The surface that this nanobody covers on its target, a SmpA / OmlA family protein from Ohtaekwangia, spans loops, helices and strands, and mixes charged side chains with nonpolar ones. Nothing here is measured in a lab: the structures are predicted, and each effect reflects how a model rates the interface.

Target sequence: MRSFNWYSVLIILLIFTSCRKSVPELKDIEVQSWMNDRNGCSGTRTATIDALKEQKRNFLGLSEMEIVQVFGKPDRNELYKRNQKFFYYYLQPAPECPTHTDNALRLAIRFNAVGLAKEISIE

Starting nanobody: QVQLVESGGGLVQPGGSLRLSCAASGIFTEFQLAGWYRQAPGKQRELVARSLHNGYTSYADSVKGRFTISRDNDKSTVYLQMNSLKPEDTAVYYCNIDYYDDDEDEADESWGQGTQVTVSS

Folding the sequences together gives this model.
Amino acid sequence: MRSFNWYSVLIILLIFTSCRKSVPELKDIEVQSWMNDRNGCSGTRTATIDALKEQKRNFLGLSEMEIVQVFGKPDRNELYKRNQKFFYYYLQPAPECPTHTDNALRLAIRFNAVGLAKEISIE
Amino acid sequence: QVQLVESGGGLVQPGGSLRLSCAASGIFTEFQLAGWYRQAPGKQRELVARSLHNGYTSYADSVKGRFTISRDNDKSTVYLQMNSLKPEDTAVYYCNIDYYDDDEDEADESWGQGTQVTVSS
């Protein structure tokens, strides 16, 4: 008489987990191809500049690890005053590329002293 | 520049509840980050809860399932509902609501006085 319906348990668990919001994701960008274009050498990131301008503000307030989840490892990681830091992603070919762009544009992300993204710019 | 007033702290027994409020003097914009932080004596300030404009929330592992961040845009107020409080939750709690301040050089200068929460038997 003690039958237990595993479908009922599964449904309850799925209901509890289905309402959670996730880390913001890049829209209209092929994320894997974007991440693989390290230092901007292949031009994949260059093609995304306008899409990035439209959505970069969505990523404010993310931690360093959450930024890595969205954009991948930065091309450059630089310390800044008062325990802050910058992540840089080249959007045009960096000097290390076989064919580079003078003054290549970069996505720059400044993290405040508690590790949250407070400024996101293309410079 | 938004001015923030934290309130709702106090002394509570273990297992009790408190609701912290953070009232902003300005109008919320669509790209506001709201966050709650805490600092116990002799420890670094830690992030407790965040709420992004798109409804994403995140919590420190030590408070998941017990604390809930929420906002009321009509009242320009952010809340932290704290349930099942433990002695280790004792700290000064600070809120932060960001309006994209690109010129802010010092994170320590961004913090108000906070509100004290004390959990003791």

Residues are numbered sequentially along each chain, not by an antibody scheme. All substitutions lie in the binder's loops, CDR1, CDR2 and CDR3. Each trial is compared with the running best, initially the starting nanobody, which the model cannot place reliably on the target.

What comes of changing arginine 50 to methionine in CDR2 and aspartate 101 to glutamate in CDR3?

Prediction: Binding is expected to weaken, and the pair is dropped. One substitution removes a positive charge and the other lengthens an acidic side chain, but there are no dependable contacts to explain the result.

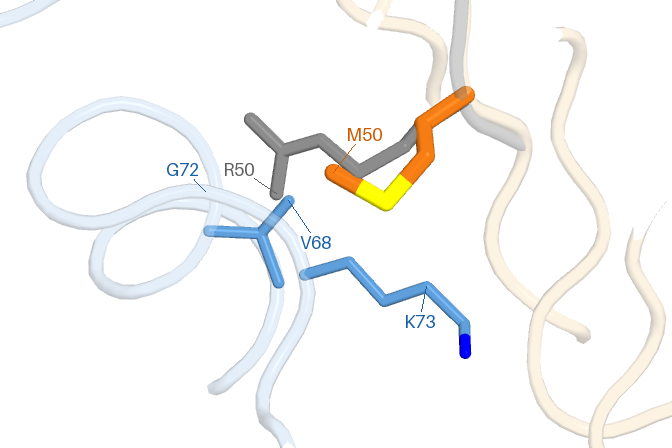
Arginine 50 to methionine (old side chain gray, new orange), with the old binder laid onto the new pose and target Val68, Gly72 and Lys73 in blue. Here and below, any dashes link polar atoms that lie close in one sampled model; a bond that most other predictions lack is treated as absent in the text.

What about arginine 50 to glutamine, alone?

Prediction: Modelled affinity falls, so arginine stays. The placement remains uncertain, but since glutamine is polar too, arginine's charge or reach may be what matters.

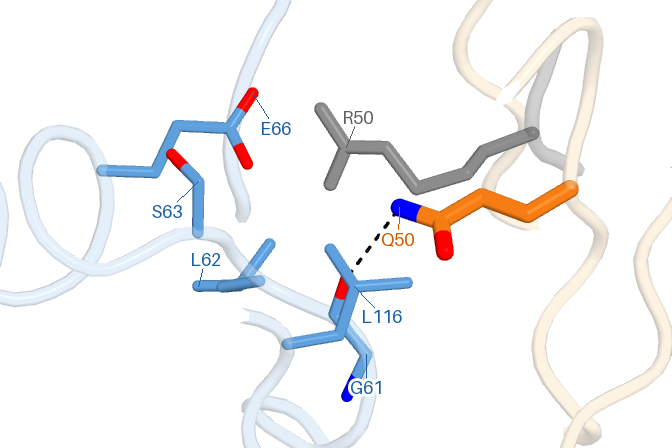
Arginine 50 to glutamine, with target Gly61, Glu66 and Leu116.

What if two hydroxyls are removed, by changing tyrosine 56 to phenylalanine in CDR2 and tyrosine 100 to phenylalanine in CDR3?

Prediction: The pair is predicted to be harmless, but brings no gain and is not kept. Neither hydroxyl seems essential in this still unsettled complex.

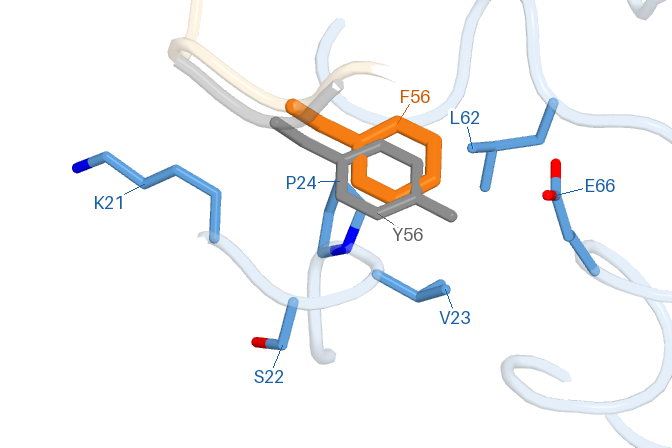
Tyrosine 56 to phenylalanine, with target Pro24, Leu62 and Glu66.

How does tyrosine 56 to valine fare?

Prediction: The variant is less likely to bind, by the model, and is discarded. It has no reliable placement, though the contrast with phenylalanine suggests that a small branched side chain cannot replace the ring.

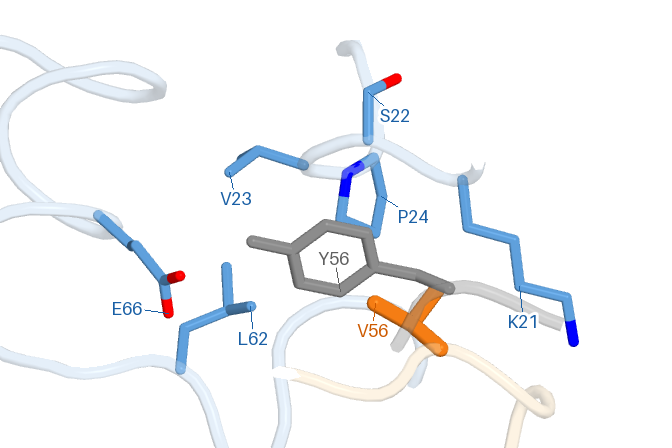
Tyrosine 56 to valine, with target Pro24, Leu62 and Glu66.

What does tyrosine 100 to histidine do?

Prediction: Computed affinity holds about level, the placement is still unclear, and the running best stands. This position appears to tolerate a smaller, more polar ring.

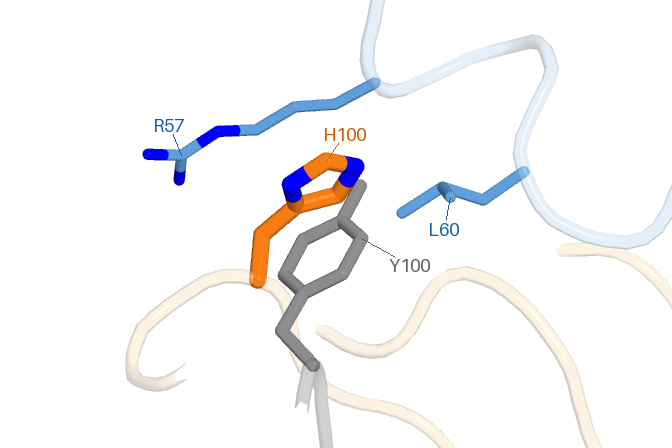
Tyrosine 100 to histidine, with target Arg57 and Leu60.

What follows from phenylalanine 31 to lysine in CDR1, with glycine 55 to serine and tyrosine 56 to threonine in CDR2?

Prediction: The set is predicted to be harmful and is dropped. Losing the ring at position 56 would fit the valine result, but no contacts can be trusted and any of the three could contribute.

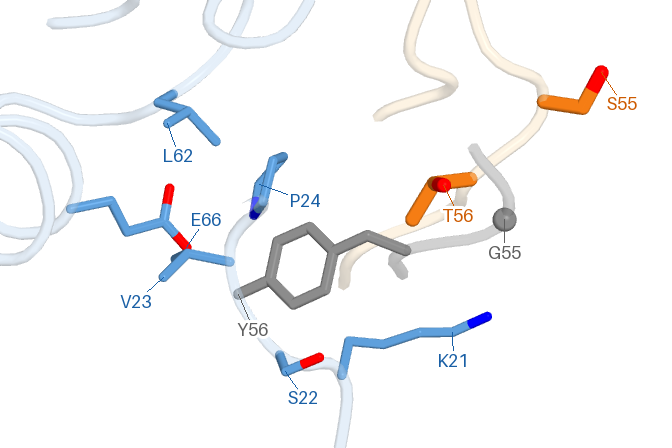
Tyrosine 56 to threonine and glycine 55 to serine, with target Pro24, Leu62 and Glu66.

What is the effect of asparagine 54 to threonine, in CDR2?

Prediction: Modelled affinity rises, making this the running best. The nanobody now takes a definite position, with its Thr54 against Asn58 in a target helix. Threonine's compact, branched side chain may fit there better than an amide, or may steady the loop.

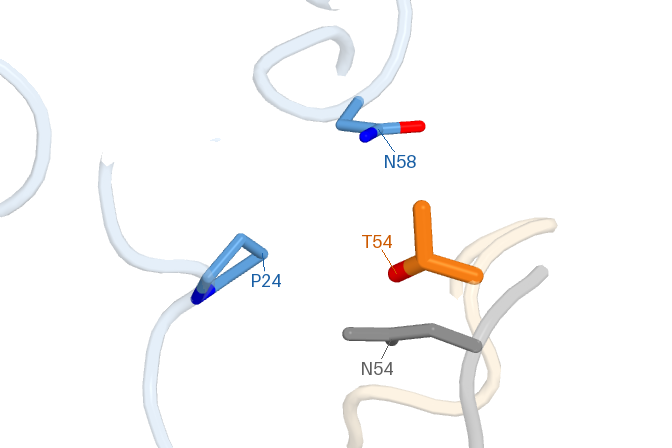
Asparagine 54 to threonine, with target Pro24 and Asn58.

Binder Leu52 rests on target Gly61, binder Tyr100 meets target Leu60 and Gly61, and binder Thr57 has no lasting partner. What about leucine 52 to phenylalanine and threonine 57 to glutamate in CDR2, with tyrosine 100 to isoleucine?

Prediction: Binding is expected to weaken, and none is kept. Phe52 reaches target Gly61 and Leu62, Glu57 finds no partner, and Ile100 only grazes target Lys118. The binder shifts, bringing its framework Leu47 onto target Leu116, but its His53, Thr54 and Asp98 lose their respective holds on the target's Arg57 backbone, Asn58 and Lys118. Those losses probably outweigh the new packing.

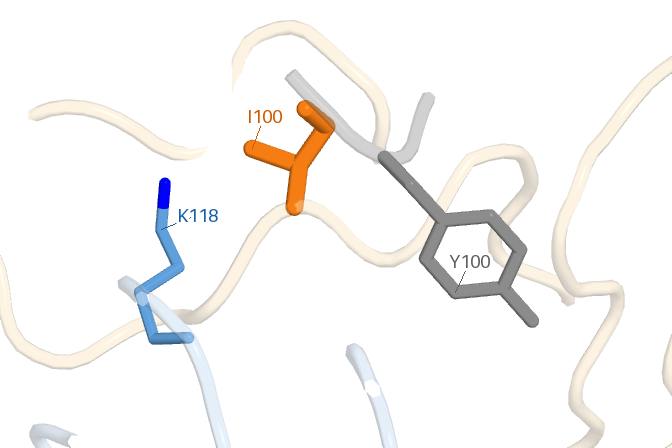
Tyrosine 100 to isoleucine, with target Lys118 and the old binder laid onto the new pose.

In CDR3, Tyr99 brushes target Lys118, Tyr100 lies on target Leu60 and Gly61, and Ala107 makes no regular contact. What happens with tyrosine 99 to tryptophan, tyrosine 100 to leucine and alanine 107 to leucine?

Prediction: The trio is predicted to strengthen binding greatly and is carried forward. Leu107 nestles against target Leu60 and Lys118, forming a backbone-to-backbone hydrogen bond with the latter. Leu100 meets target Arg57, while Trp99 has no stable contact.

As the binder shifts, its Leu33 settles on target Gly61 and its Leu47 on target Leu116. Its His53 trades a hydrogen bond to the target's Arg57 backbone for one to Asn58, and its Glu104 leaves target Tyr80. Leu107 plausibly fastens CDR3 to a target strand, offering nonpolar surface that alanine lacks, but its share is not isolated.

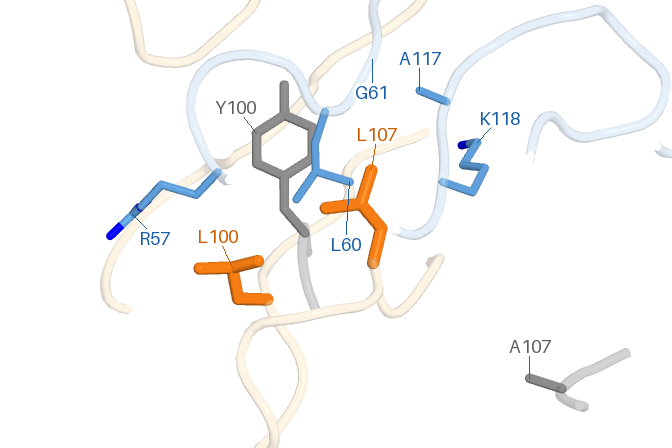
Tyrosine 100 to leucine and alanine 107 to leucine, with target Arg57, Leu60 and Lys118 and the old binder laid onto the new pose.

In CDR2, Thr54 now touches target Pro24 and Asn58, while Gly55 and Tyr59 lack steady partners. How do threonine 54 to isoleucine, glycine 55 to histidine and tyrosine 59 to tryptophan fare?

Prediction: Computed affinity falls sharply, and the set is discarded. The model can no longer place the binder reliably. The turn may need a small residue at 54 or glycine's flexibility at 55, though the three effects cannot be separated.

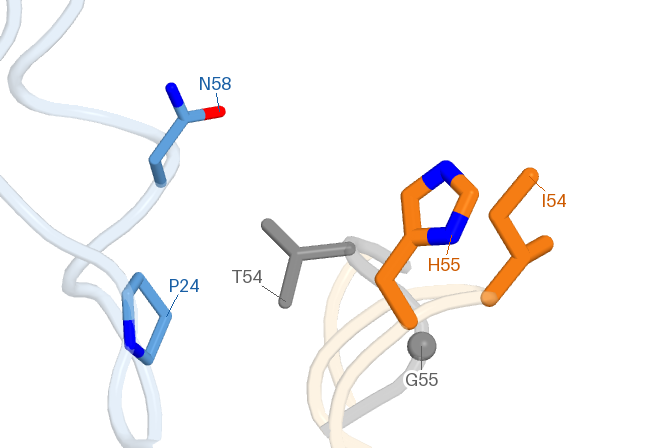
Threonine 54 to isoleucine and glycine 55 to histidine, with target Pro24 and Asn58 and the variant laid onto the earlier pose.

Binder Leu33, in CDR1, and Leu52 both press on target Gly61, and Leu52 also meets target Leu62. What comes of leucine 33 to isoleucine, leucine 52 to phenylalanine and glycine 55 to aspartate?

Prediction: By the model, this variant is far less likely to bind, so the running best stands. The placement becomes uncertain. Target Gly61 has no side chain, so packing there lies close to the backbone and may tolerate little change of shape.

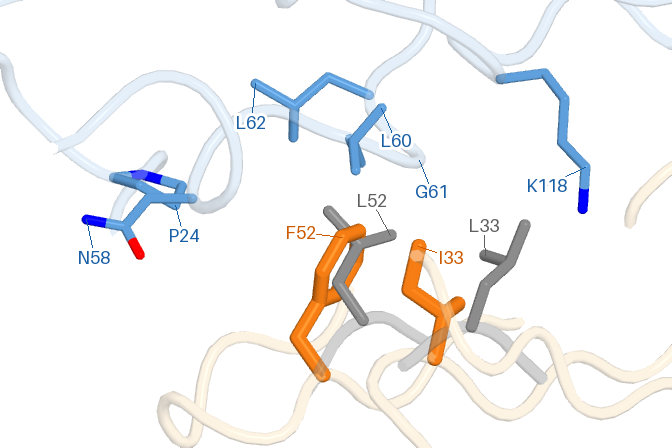
Leucine 52 to phenylalanine and leucine 33 to isoleucine, with target Leu60, Gly61 and Leu62.

What about phenylalanine 28 to aspartate, threonine 29 to tyrosine and phenylalanine 31 to isoleucine, at CDR1 positions with no persistent target contact?

Prediction: The set is predicted to be helpful and joins the running best. The new residues also stay off the target, but binder Leu100 gains contact with target Leu60, and binder Asp105 with target Ile120. Any benefit seems indirect, and the contacts do not reveal its source.

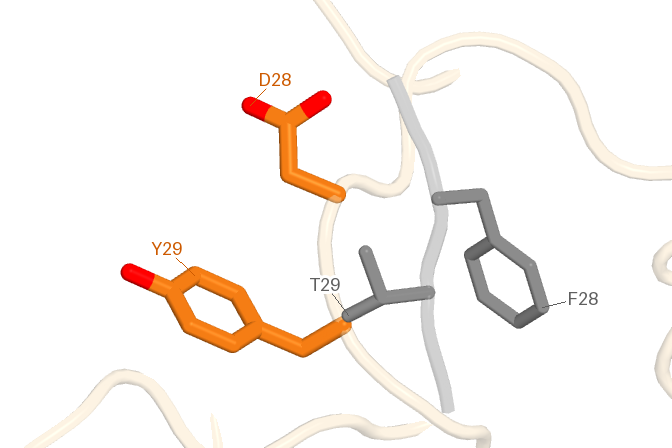
Phenylalanine 28 to aspartate and threonine 29 to tyrosine, with no target residue close enough to draw.

Binder Tyr56 lies across target Ser22, Val23, Pro24, Leu62 and Glu66, hydrogen bonding to the last, while binder Leu33 and Leu52 cover target Gly61. What follows from leucine 33 to serine, leucine 52 to arginine and tyrosine 56 to tryptophan?

Prediction: Binding is expected to weaken severely, and all three are dropped. No dependable arrangement remains. Lost nonpolar surface, a charge in a tight spot and an oversized ring are all possible causes.

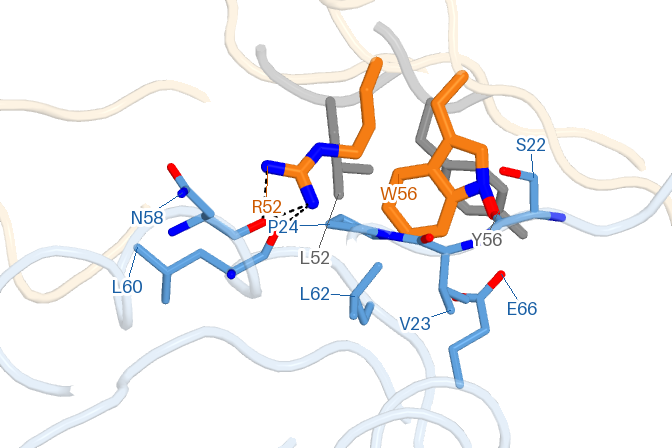
Tyrosine 56 to tryptophan and leucine 52 to arginine, with target Pro24, Leu62 and Glu66.

Binder Leu52 and Tyr56 hold the same contacts, and nearby Ser58 skims target Glu66. What is the effect of leucine 52 to phenylalanine, tyrosine 56 to histidine and serine 58 to asparagine?

Prediction: Modelled affinity falls steeply, leaving the running best unchanged. Phe52 still covers target Gly61 and Leu62, and Asn58 lightly touches target Ser22, Val23 and Glu66. His56 keeps target Ser22 through Pro24 but loses Leu62 and Glu66, while binder Leu47 and Arg50 come off target Leu116. The smaller ring may fail to span its site, although Phe52 also appears in other losing sets.

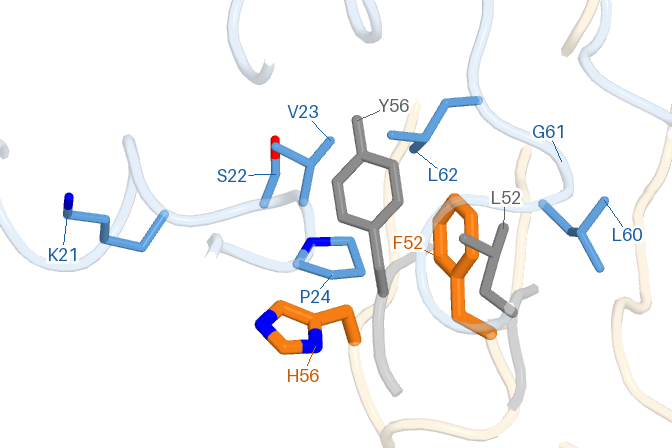
Tyrosine 56 to histidine and leucine 52 to phenylalanine, with target Ser22, Pro24, Gly61 and Leu62.

Gln32, in CDR1, hydrogen bonds to target Arg57, and binder Asp101 has no regular partner. What do glutamine 32 to leucine and aspartate 101 to glutamate do?

Prediction: The design is more likely to bind, by the model, and both are kept. Leu32 lies against target Arg57, which binder Leu100 no longer touches, and Glu101 stays unengaged. Arginine's long hydrocarbon stem may suit a nonpolar neighbour, though neither substitution is tried alone.

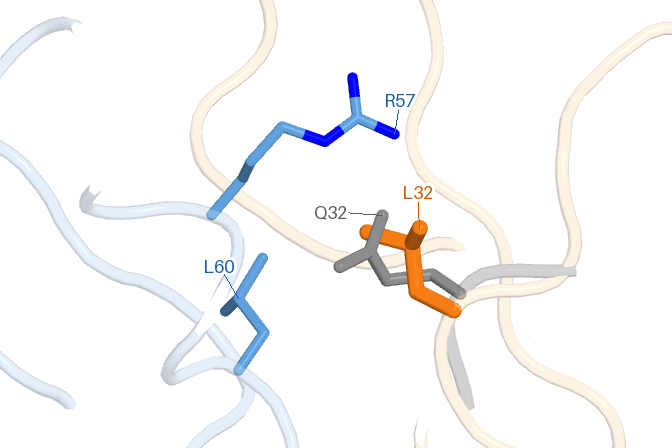
Glutamine 32 to leucine, with target Arg57 and Leu60.

With binder Leu32 on target Arg57, and binder Leu107 on target Leu60 and Lys118, what comes of leucine 32 to arginine and leucine 107 to isoleucine?

Prediction: The pair is predicted to be very harmful and is discarded. Arg32 makes no lasting contact, and Ile107 meets target Arg82 instead, without the backbone hydrogen bond. Repulsion from target Arg57 could contribute, as could isoleucine's branching next to the backbone.

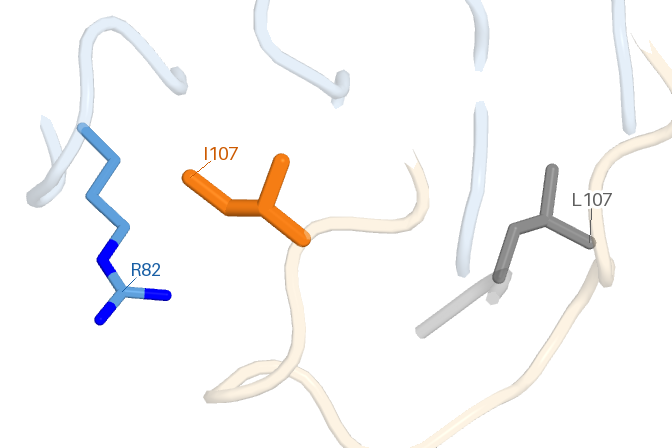
Leucine 107 to isoleucine, with target Arg82 and the old binder laid onto the new pose.

His53, in CDR2, hydrogen bonds to target Asn58, whereas Asp103, in CDR3, has no steady partner. How do histidine 53 to serine and aspartate 103 to glycine fare?

Prediction: Computed affinity is about unchanged, and the pair is not adopted. Neither new residue engages the target, suggesting that the histidine's hydrogen bond is dispensable.

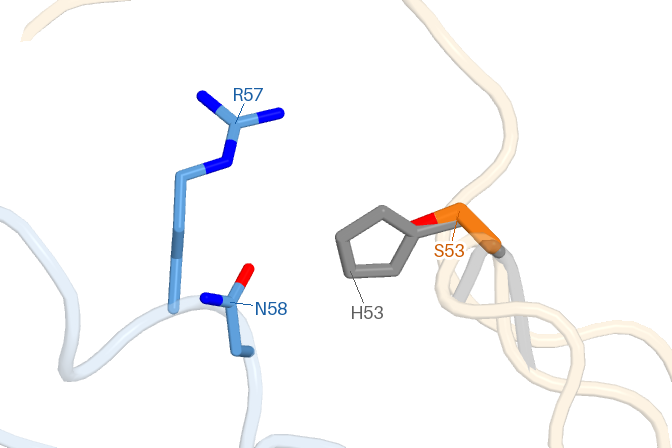
Histidine 53 to serine, with target Arg57 and Asn58.

Glu106, in CDR3, forms a salt bridge with target Arg110 while lying against the like-charged target Glu119. Binder Leu52 still covers target Gly61 and Leu62, and His53 bonds to target Asn58. What about leucine 52 to arginine, histidine 53 to lysine and glutamate 106 to aspartate?

Prediction: Binding is expected to weaken greatly, and the set is dropped. The model finds no settled placement. The added positive charges may sit badly near target Arg57, and the shorter acid may not reach target Arg110.

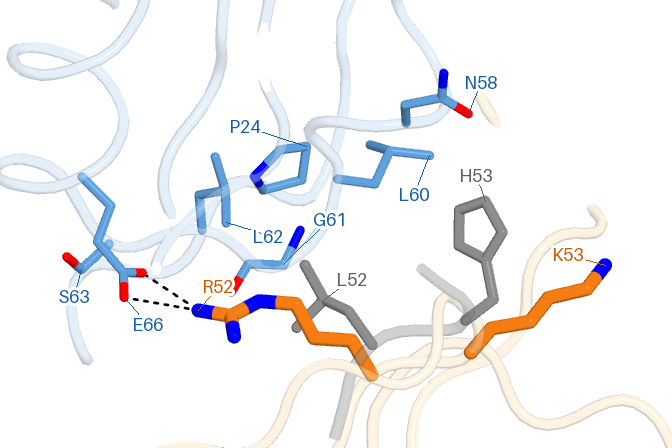
Leucine 52 to arginine and histidine 53 to lysine, with target Asn58, Gly61 and Leu62.

The best design overall carries Asp28, Tyr29, Ile31, Leu32, Thr54, Trp99, Leu100, Glu101 and Leu107. Its interface is modelled with confidence, and it is predicted to bind far better than the start.

Final nanobody: QVQLVESGGGLVQPGGSLRLSCAASGIDYEILLAGWYRQAPGKQRELVARSLHTGYTSYADSVKGRFTISRDNDKSTVYLQMNSLKPEDTAVYYCNIDWLEDDEDELDESWGQGTQVTVSS

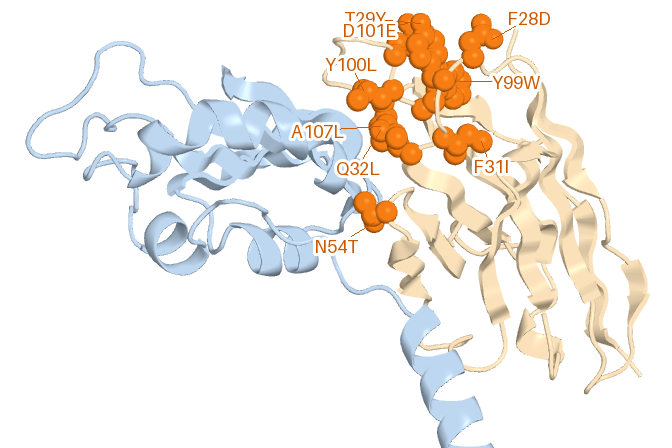
The whole final complex, with the target pale blue, the binder pale orange and side chains that differ from the start as orange spheres.

What does this target want from a binder?

The predictions favor leucines over the target's Arg57, Leu60, Gly61 and Leu62, supplied by binder positions 32, 33, 52, 100 and 107, with framework Tyr37 and Leu47 covering target Val114 and Leu116. In CDR2 they favor a compact threonine at 54, a tyrosine-sized ring at 56, and arginine at 50, which pairs with target Glu66 and hydrogen bonds to the target's Gly61 backbone.

The favored CDR3 joins a target strand through backbone hydrogen bonds, from Asp105 to target Ile120 and from Leu107 to target Lys118. Binder acids also meet the target's positive charges, though none is tested alone: Glu30 pairs with target Arg57, Asp105 with target Lys56, Glu106 with target Arg110, and Asp98 and Glu109 with target Lys118.

The predictions disfavor a neutral residue at binder position 50 and a small branched one at 56. On the evidence of combined substitutions only, they also warn against phenylalanine or arginine at 52, histidine or tryptophan at 56, replacing Gly55, and arginine at 32 together with isoleucine at 107.